Design review: a 65-residue minibinder against a YbaK/aminoacyl-tRNA synthetase-associated domain

The target was the YbaK/aminoacyl-tRNA synthetase-associated domain-containing protein from Peptoclostridium sp.; the sequence shown may be one domain of it.

Target sequence: MLENSIDAEQFVYEDICHSAEDAAVAAGTTLENIVKNICLVDPEGNLIVAILKGDDKFDLKKITEFLSIKKLKTATPEQILEKTGYICGGVPSFSYPATFIIDSRVMESDCVFTGGGSQFSLVKISPKVLQEANSGKIVDIRK

Starting minibinder, the first baseline: GRFELVEEFVVEFDGDRYEVEVYRLKGTDMYYLFIENITEDDWYDLSIFFGDEKPEDRLEYVLSR

Backbone model:
Amino acid sequence: MLENSIDAEQFVYEDICHSAEDAAVAAGTTLENIVKNICLVDPEGNLIVAILKGDDKFDLKKITEFLSIKKLKTATPEQILEKTGYICGGVPSFSYPATFIIDSRVMESDCVFTGGGSQFSLVKISPKVLQEANSGKIVDIRK
Amino acid sequence: GRFELVEEFVVEFDGDRYEVEVYRLKGTDMYYLFIENITEDDWYDLSIFFGDEKPEDRLEYVLSR
């Protein structure tokens, strides 16, 4: 269960969301209102989470330049579980320690759906509340 | 750990190379397909499926949509 101090609405579904596209269908919305939480690790093992709309691609170079680091890699499922406490596919945009980077296009939506803590759950939340919850930096990190 | 790597390979699709990793969540029939574009370093996706589906069919769906 996510932090109950966050102004957000959790939805639980009977069927698993296989992908962001399935999540959009389950939520009755479109992919542009889904956000994905791309888990990355730096060479020292620090977790960086890039938050983008479901239909956007990230630009790794923009991320590494913003952080002033040379290298990032996608996290393995084991690293995701260890560092977030959540199984991959269900990772929310908050409630665990990480450096959060929010793509500027995410802030353009009135509400978005993010991971709800399991593969069967989403959280509907405004981008402003999402940013408050994770202290994320708003940066143009999409292609 | 909680995950078992069951397959790992590289495929070429539409001129780009993709690294594919398939994990099983131990003790379950749940599988996690991770795919990333290693030519452009610009795309990463996760698809979850059950053991009654073949990984190659899931991969084809992911790449063709």
């Amino acid at each position: 269960m996510l932090e109950n101090s966050i102004d957000a609405e959790q939805f639980v579904y009977e069927d698993i969301c296989h992908s962001a596209e399935d999540a959009a269908v389950a939520a009755g919305t479109t992919l542009e209102n889904i956000v994905k939480n791309i888990c990355l690790v730096d060479p020292e093992g620090n977790l960086i989470v890039a938050i983008l709309k479901g239909d956007d691609k990230f630009d790794l170079k923009k991320i590494t330049e913003f952080l002033s680091i040379k290298k990032l890699k996608t996290a393995t499922p084991e690293q995701i579980l260890e560092k977030t406490g959540y199984i991959c596919g269900g990772v929310p945009s908050f409630s665990y320690p990480a450096t959060f980077i929010i793509d500027s296009r995410v802030m353009e939506s009135d509400c978005v759906f993010t991971g709800g803590g399991s593969q069967f759950s989403l959280v509907k939340i405004s981008p402003k509340v999402l940013q408050e919850a994770n202290s994320g930096k708003i940066v143009d990190i999409r292609k | 750990g909680r995950f078992e790597l069951v397959e790992e390979f590289v495929v070429e699709f539409d001129g780009d190379r993709y690294e594919v990793e398939v994990y099983r969540l131990k003790g379950t029939d749940m599988y996690y397909l991770f795919i990333e574009n290693i030519t452009e370093d610009d795309w990463y996706d996760l698809s979850i499926f059950f053991g009654d589906e073949k990984p190659e069919d899931r991969l084809e769906y992911v790449l063709s949509r």

The starting design laid its strands against a mostly greasy patch of the target, with charged residues at the margins. Binder Phe3 sat at the center of one cluster, touching the target's Pro77, Glu78, Leu81, Ile87 and Cys88, with binder Tyr23, Tyr32 and Phe34 close by. Along strand 4, binder Tyr44 covered the target's Ile38, Phe58 and Thr74, while Ile48 and Phe50 reached Ile16. At the edges, binder Asp42 paired with the target's Lys143 and binder Arg65 with its Glu21. All of these structures, and every shift in binding described below, are a computer model's predictions; none was observed in an experiment.

1. This design combined Tyr32 to Lys, on strand 3, with Arg58 to Lys, on the helix. It ranked far lower than the baseline, which was kept. Tyr32 had rested on the target's Ile87 and Cys88 and hydrogen-bonded to Gln119; Arg58 only grazed His18. The model could not place the altered binder reliably, so no new contacts can be read. Lysine lacks an aromatic ring for the greasy surface, a likely part of the problem, though the two changes were not separated.

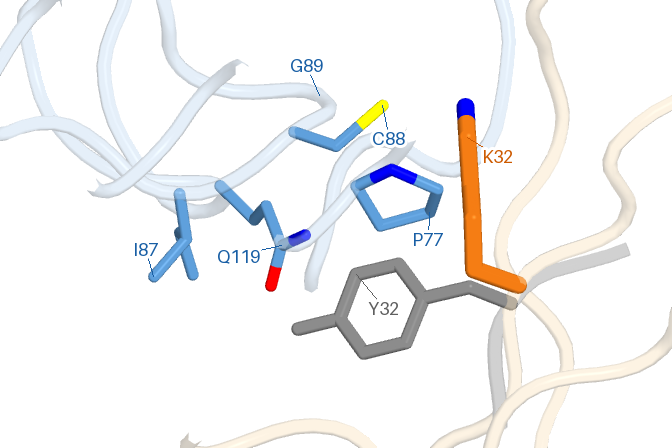
Tyr32 to Lys, with the old side chain in gray, the new one in orange and the target's Pro77, Ile87, Cys88, Gly89 and Gln119 in blue. These views use one predicted model apiece and draw its polar contacts as dashes; a bond that most other predictions lack is treated as absent in the text.

2. Glu36 to Met, on strand 3, was joined by Arg65 to Leu, near the chain's end. The pair was predicted to strengthen binding and became the new baseline. Glu36 had hydrogen-bonded to the target's Thr74; Met36 lay against Phe58 instead. Arg65 gave up a salt bridge with the target's Glu21 and a hydrogen bond to Ser19, while Leu65 kept only the packing on Glu21. Elsewhere, binder Glu40 gained a salt bridge with Lys143, and Asp41 and Asp42 gained contacts with Leu60 and Lys57. A greasy side chain probably suits Phe58 better than a charged one, but the gain belongs to the pair.

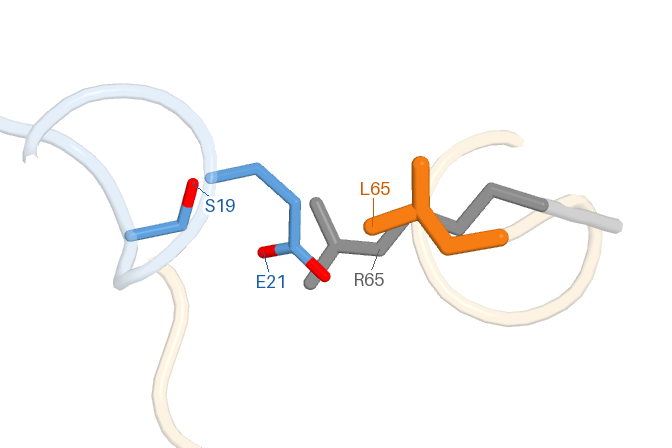
Arg65 to Leu beside the target's Ser19 and Glu21.

3. Phe3 to Ser, on strand 1, was a single change. The calculation strongly disfavored it, and the baseline stood. Phe3 had touched the target's Pro77, Glu78, Leu81, Ile87 and Cys88, and its backbone had hydrogen-bonded to Glu78. With Ser3 the model gave no trustworthy placement. Serine is small and polar, so it probably could not fill the greasy space left by the ring.

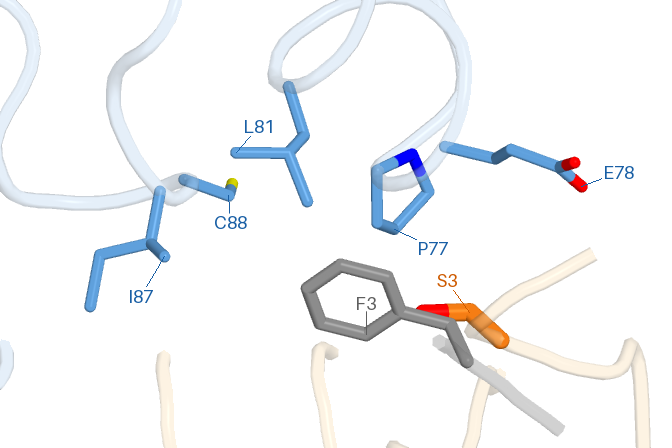
Phe3 to Ser among the target's Pro77, Glu78, Leu81, Ile87 and Cys88.

4. Two strand 4 changes came together: Ser47 to Phe and Phe50 to Leu. The design scored below the baseline and was dropped. Phe47 made only glancing contact with the target's His18 and Ser19, little more than Ser47 had. Leu50 held no steady contact, whereas Phe50 had covered Ile16 and His18. Binder Met36 also came away from Phe58, and Asp41 from Leu60. The shorter, non-aromatic Leu50 may explain part of the loss, but the changes were not tested apart.

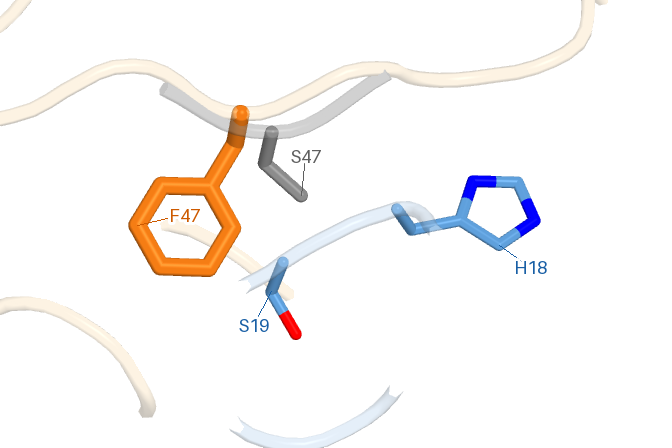
Ser47 to Phe near the target's His18 and Ser19.

5. Phe3 was changed again, this time to Met. Binding was predicted to weaken greatly, so the baseline remained. The original ring had spanned the target's Pro77, Leu81, Ile87 and Cys88, beside Glu78. Methionine is greasy too, yet the model again found no dependable arrangement. This suggests that greasiness alone was not enough here and that the aromatic ring mattered.

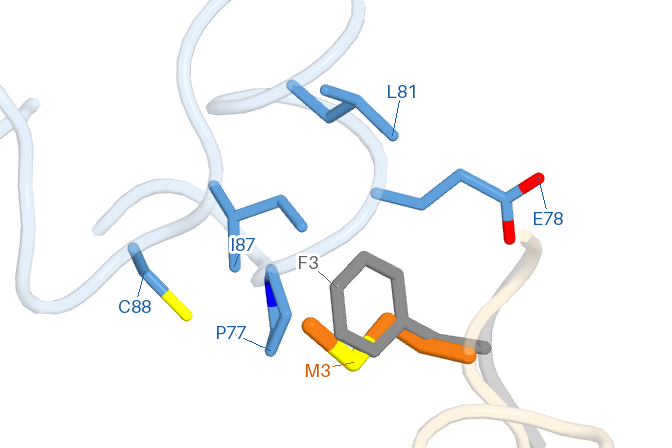
Phe3 to Met among the target's Pro77, Glu78, Leu81, Ile87 and Cys88.

6. Leu65 to Ile altered the residue introduced earlier near the chain's end. The two versions ranked about level, and the baseline was retained. Both side chains rested on the target's Glu21. They are equally greasy and the same size, which fits the lack of any real difference.

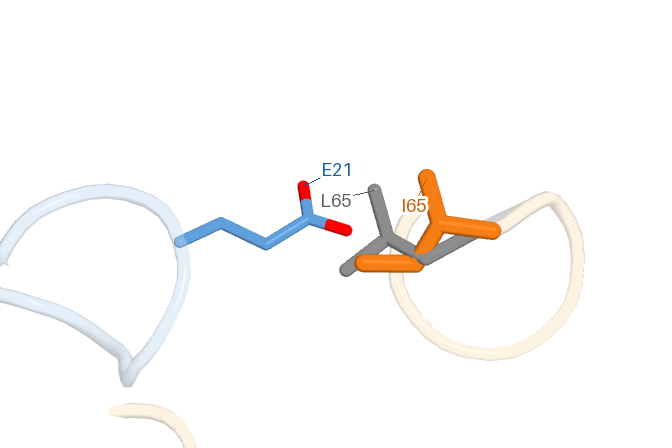
Leu65 to Ile against the target's Glu21.

7. Leu46 to Tyr placed a larger, aromatic side chain in the middle of strand 4. It was expected to reduce affinity and was not carried forward. Leu46 had touched the target's Cys88; Tyr46 touched Cys88 and Gly89. Binder Tyr32 also gained a hydrogen bond to the backbone of Cys88, but Phe3 lost its contact with that residue and Asp42 lost its backbone pairing with Phe58. The added bulk may have disturbed these neighbors.

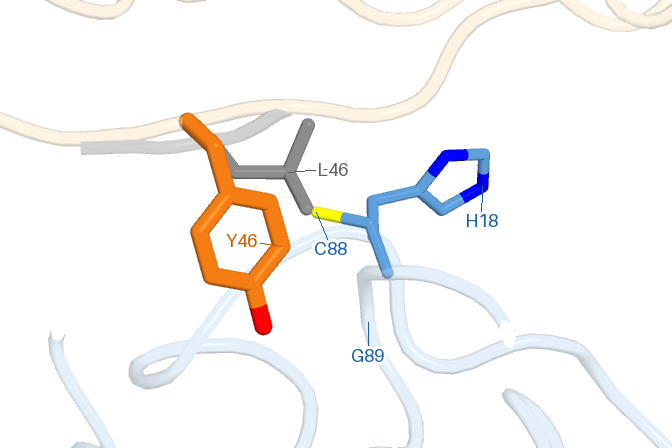
Leu46 to Tyr beside the target's His18, Cys88 and Gly89.

8. Phe3 to Arg was paired with Tyr23 to Leu, on neighboring strands. The design fell far below the baseline, which stayed in place. Phe3 had filled the cluster around the target's Pro77, Leu81, Ile87 and Cys88, and Tyr23 had rested on Pro77. Neither replacement could be placed with confidence. A charged arginine is a poor match for so greasy a site, although the Tyr23 change may have contributed.

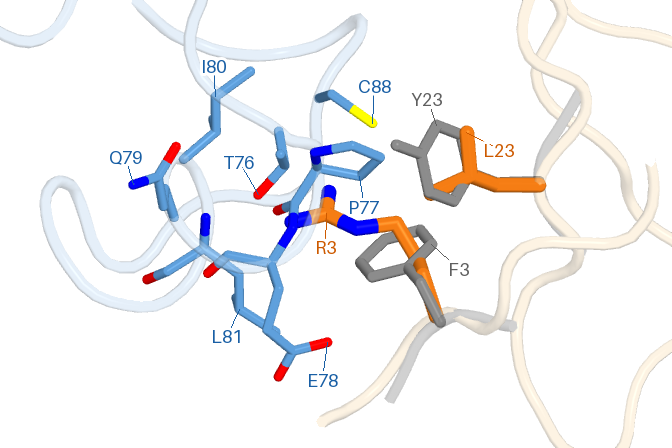
Phe3 to Arg and Tyr23 to Leu, laid onto the earlier design's pose, near the target's Thr76, Pro77, Glu78, Gln79, Ile80, Leu81 and Cys88.

9. Tyr44 to Phe removed one hydroxyl group on strand 4. The calculation favored this design, and it became the new baseline. Phe44 kept all of Tyr44's contacts, with the target's Ile38, Phe58 and Thr74, and binder Phe34 additionally reached Ile80. The hydroxyl had shown no hydrogen bond to the target, so losing a polar group from a largely greasy contact probably cost little and may have helped.

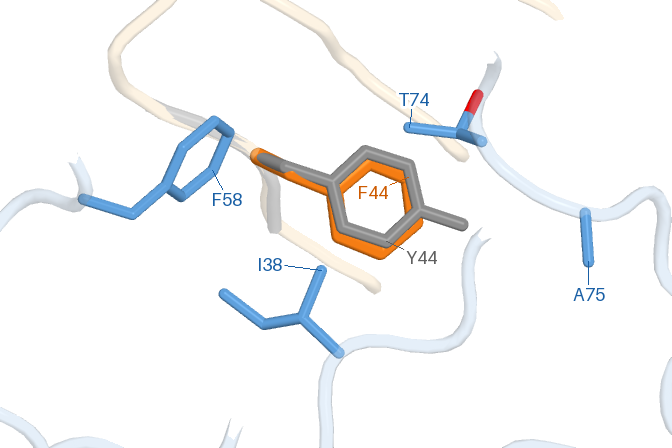
Tyr44 to Phe over the target's Ile38, Phe58, Thr74 and Ala75.

10. Tyr23 to Gln tested strand 2 by itself. It ranked far lower, leaving the baseline unchanged. Tyr23 had covered the target's Pro77, and with Gln23 the model no longer settled on a reliable complex. Glutamine is polar and has no ring, so it was probably a weak partner for proline.

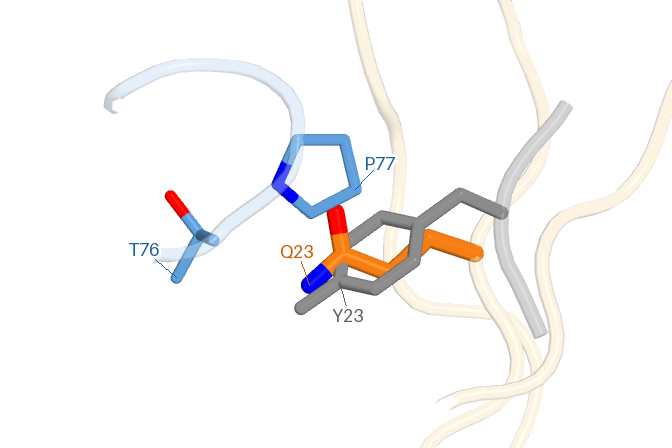
Tyr23 to Gln beside the target's Thr76 and Pro77.

11. Here Glu40 to Asp, in a loop, accompanied Ile48 to Met, on strand 4. Predicted binding dropped sharply, and the baseline was kept. Glu40 had held the target's Lys143 through a salt bridge and a backbone hydrogen bond; Asp40 hardly reached it. Met48 preserved Ile48's contacts with Ile16 and Gln119 and its backbone bonds to His18, and it also touched His18's side. Contacts from Met36, Asp41 and Asp42 disappeared. The shorter acid is a plausible culprit, but the pairing leaves this unproven.

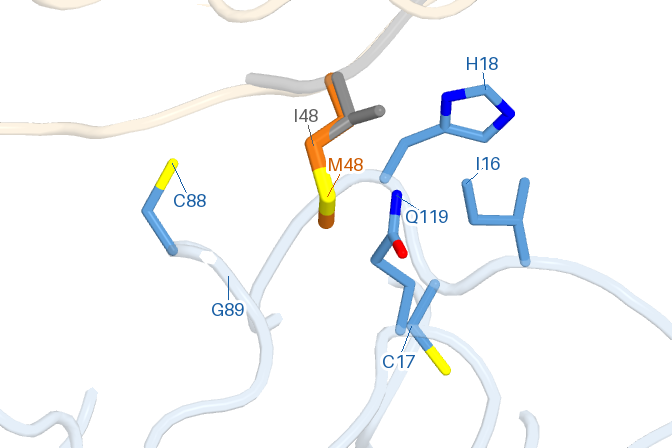
Ile48 to Met near the target's Ile16, Cys17, His18, Cys88, Gly89 and Gln119.

12. Asp41 to Glu, in the loop, came with Ser47 to Val, on strand 4. The result scored below the baseline and was set aside. Glu41 still rested on the target's Leu60, as Asp41 had, and Val47 only brushed His18 and Ser19. Binder Met30 even gained a contact with Ile16. These contacts do not explain the decline.

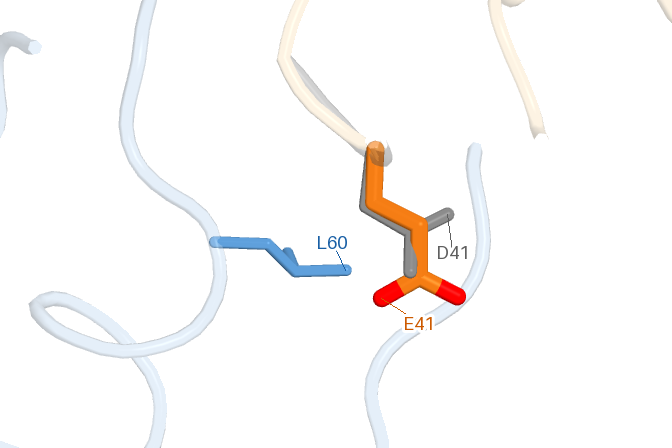
Asp41 to Glu against the target's Leu60.

13. Phe3 to Leu was combined with Phe50 to Tyr. Affinity was expected to fall steeply, and the baseline held. Phe3 had occupied the cluster around the target's Pro77, Leu81, Ile87 and Cys88, while Phe50 had touched Ile16. No believable pose emerged for either new residue. Leucine is greasy but lacks a ring, a possible weakness at position 3; the share due to Tyr50 is unknown.

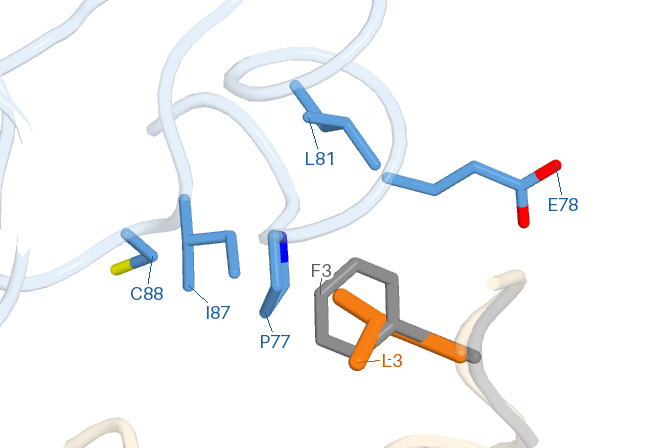
Phe3 to Leu among the target's Pro77, Glu78, Leu81, Ile87 and Cys88.

14. Phe3 to Tyr kept an aromatic ring on strand 1, and Asp41 to Phe altered the loop. The calculation disfavored the pair heavily, so it went no further. Tyr3 retained Pro77, Glu78 and Leu81 on the target, along with the backbone bond to Glu78, but lost Ile87 and Cys88. Phe41 still lay on Leu60, while Glu40's backbone bond to Lys143 vanished. Tyrosine's extra polar group may have fitted the greasy cluster poorly, though Phe41 could share the blame.

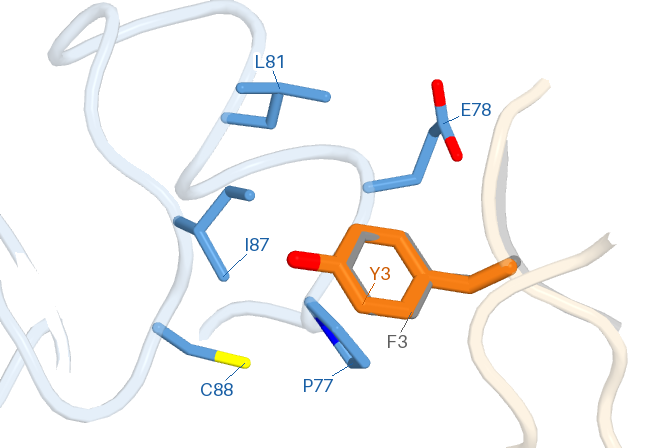
Phe3 to Tyr among the target's Pro77, Glu78, Leu81, Ile87 and Cys88.

15. Phe34 to Trp, on strand 3, was made alongside Phe49 to Gly, on strand 4. It ranked far below the baseline, which was unchanged. Phe34 had touched the target's Pro77, Ile80 and Cys88. Trp34 met Thr74 instead, with a hydrogen bond to its backbone, and Gly49 gained a backbone bond to His18. Met36 lost Phe58, and Glu40 lost Lys143. The larger tryptophan probably did not fit where Phe34 had been, but Gly49 clouds the reading.

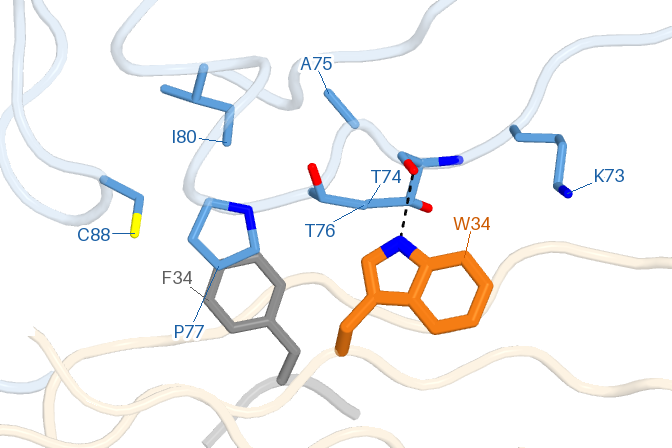
Phe34 to Trp near the target's Lys73, Thr74, Ala75, Thr76, Pro77, Ile80 and Cys88.

16. Ile48 to Ser put a small polar side chain on strand 4. This design was predicted to bind far more strongly and became the new baseline. Ile48 had rested on the target's Ile16 and Gln119. Ser48 gave up that packing but kept the backbone bonds to His18 and added side-chain hydrogen bonds to His18 and Gln119. Binder Met30 now touched Ile16. A polar side chain probably suits these two polar neighbors better than a greasy one.

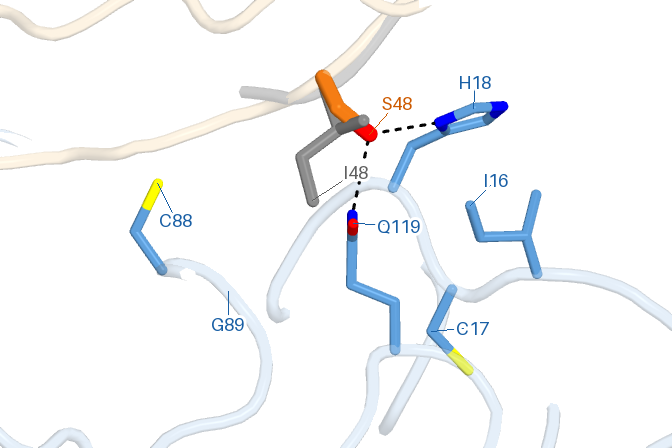
Ile48 to Ser near the target's Ile16, Cys17, His18, Cys88, Gly89 and Gln119.

The best design overall was therefore the one carrying Glu36 to Met, Tyr44 to Phe, Ile48 to Ser and Arg65 to Leu. It ranked far above the starting design, and the model was confident in its interface.

Final sequence: GRFELVEEFVVEFDGDRYEVEVYRLKGTDMYYLFIMNITEDDWFDLSSFFGDEKPEDRLEYVLSL

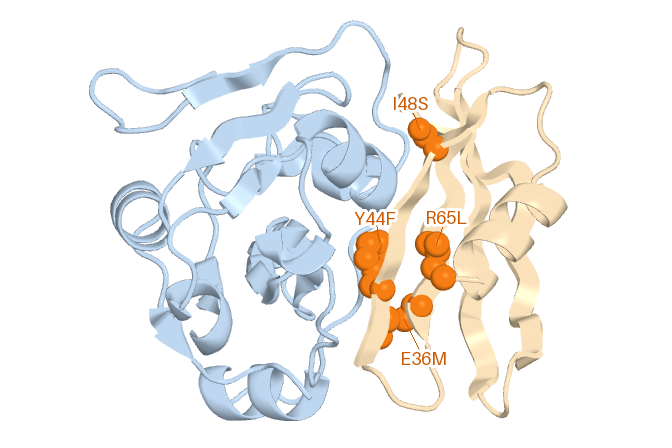
The whole final complex, with the target in pale blue, the binder in pale orange and the side chains that differ from the start as orange spheres.

What this target wants from a binder, as far as the predictions go, is an aromatic core with well-matched polar contacts around it. They favored Phe at position 3, against the target's Pro77, Leu81, Ile87 and Cys88: Ser and Met each failed alone, and Arg, Leu and Tyr failed in pairs. Tyr23 against Pro77 also looked essential, since Gln alone was heavily disfavored. Tyr32 and Phe34 appeared worth keeping, though both were tested only in pairs.

On strand 4, the predictions favored Phe44 over Tyr, Leu46 over Tyr, and a small polar Ser48 beside His18 and Gln119. Phe50 seemed preferable to Leu or Tyr, again with the doubt that paired changes bring. At the margins, Glu40 and Asp42 faced Lys143 with suitable charge, and shortening Glu40 coincided with a large loss. Met36 against Phe58 and Leu65 against Glu21 arrived together in a favored design, and Ile served equally well at 65. The main things to avoid were polar or charged replacements in the aromatic core, and added bulk at position 46.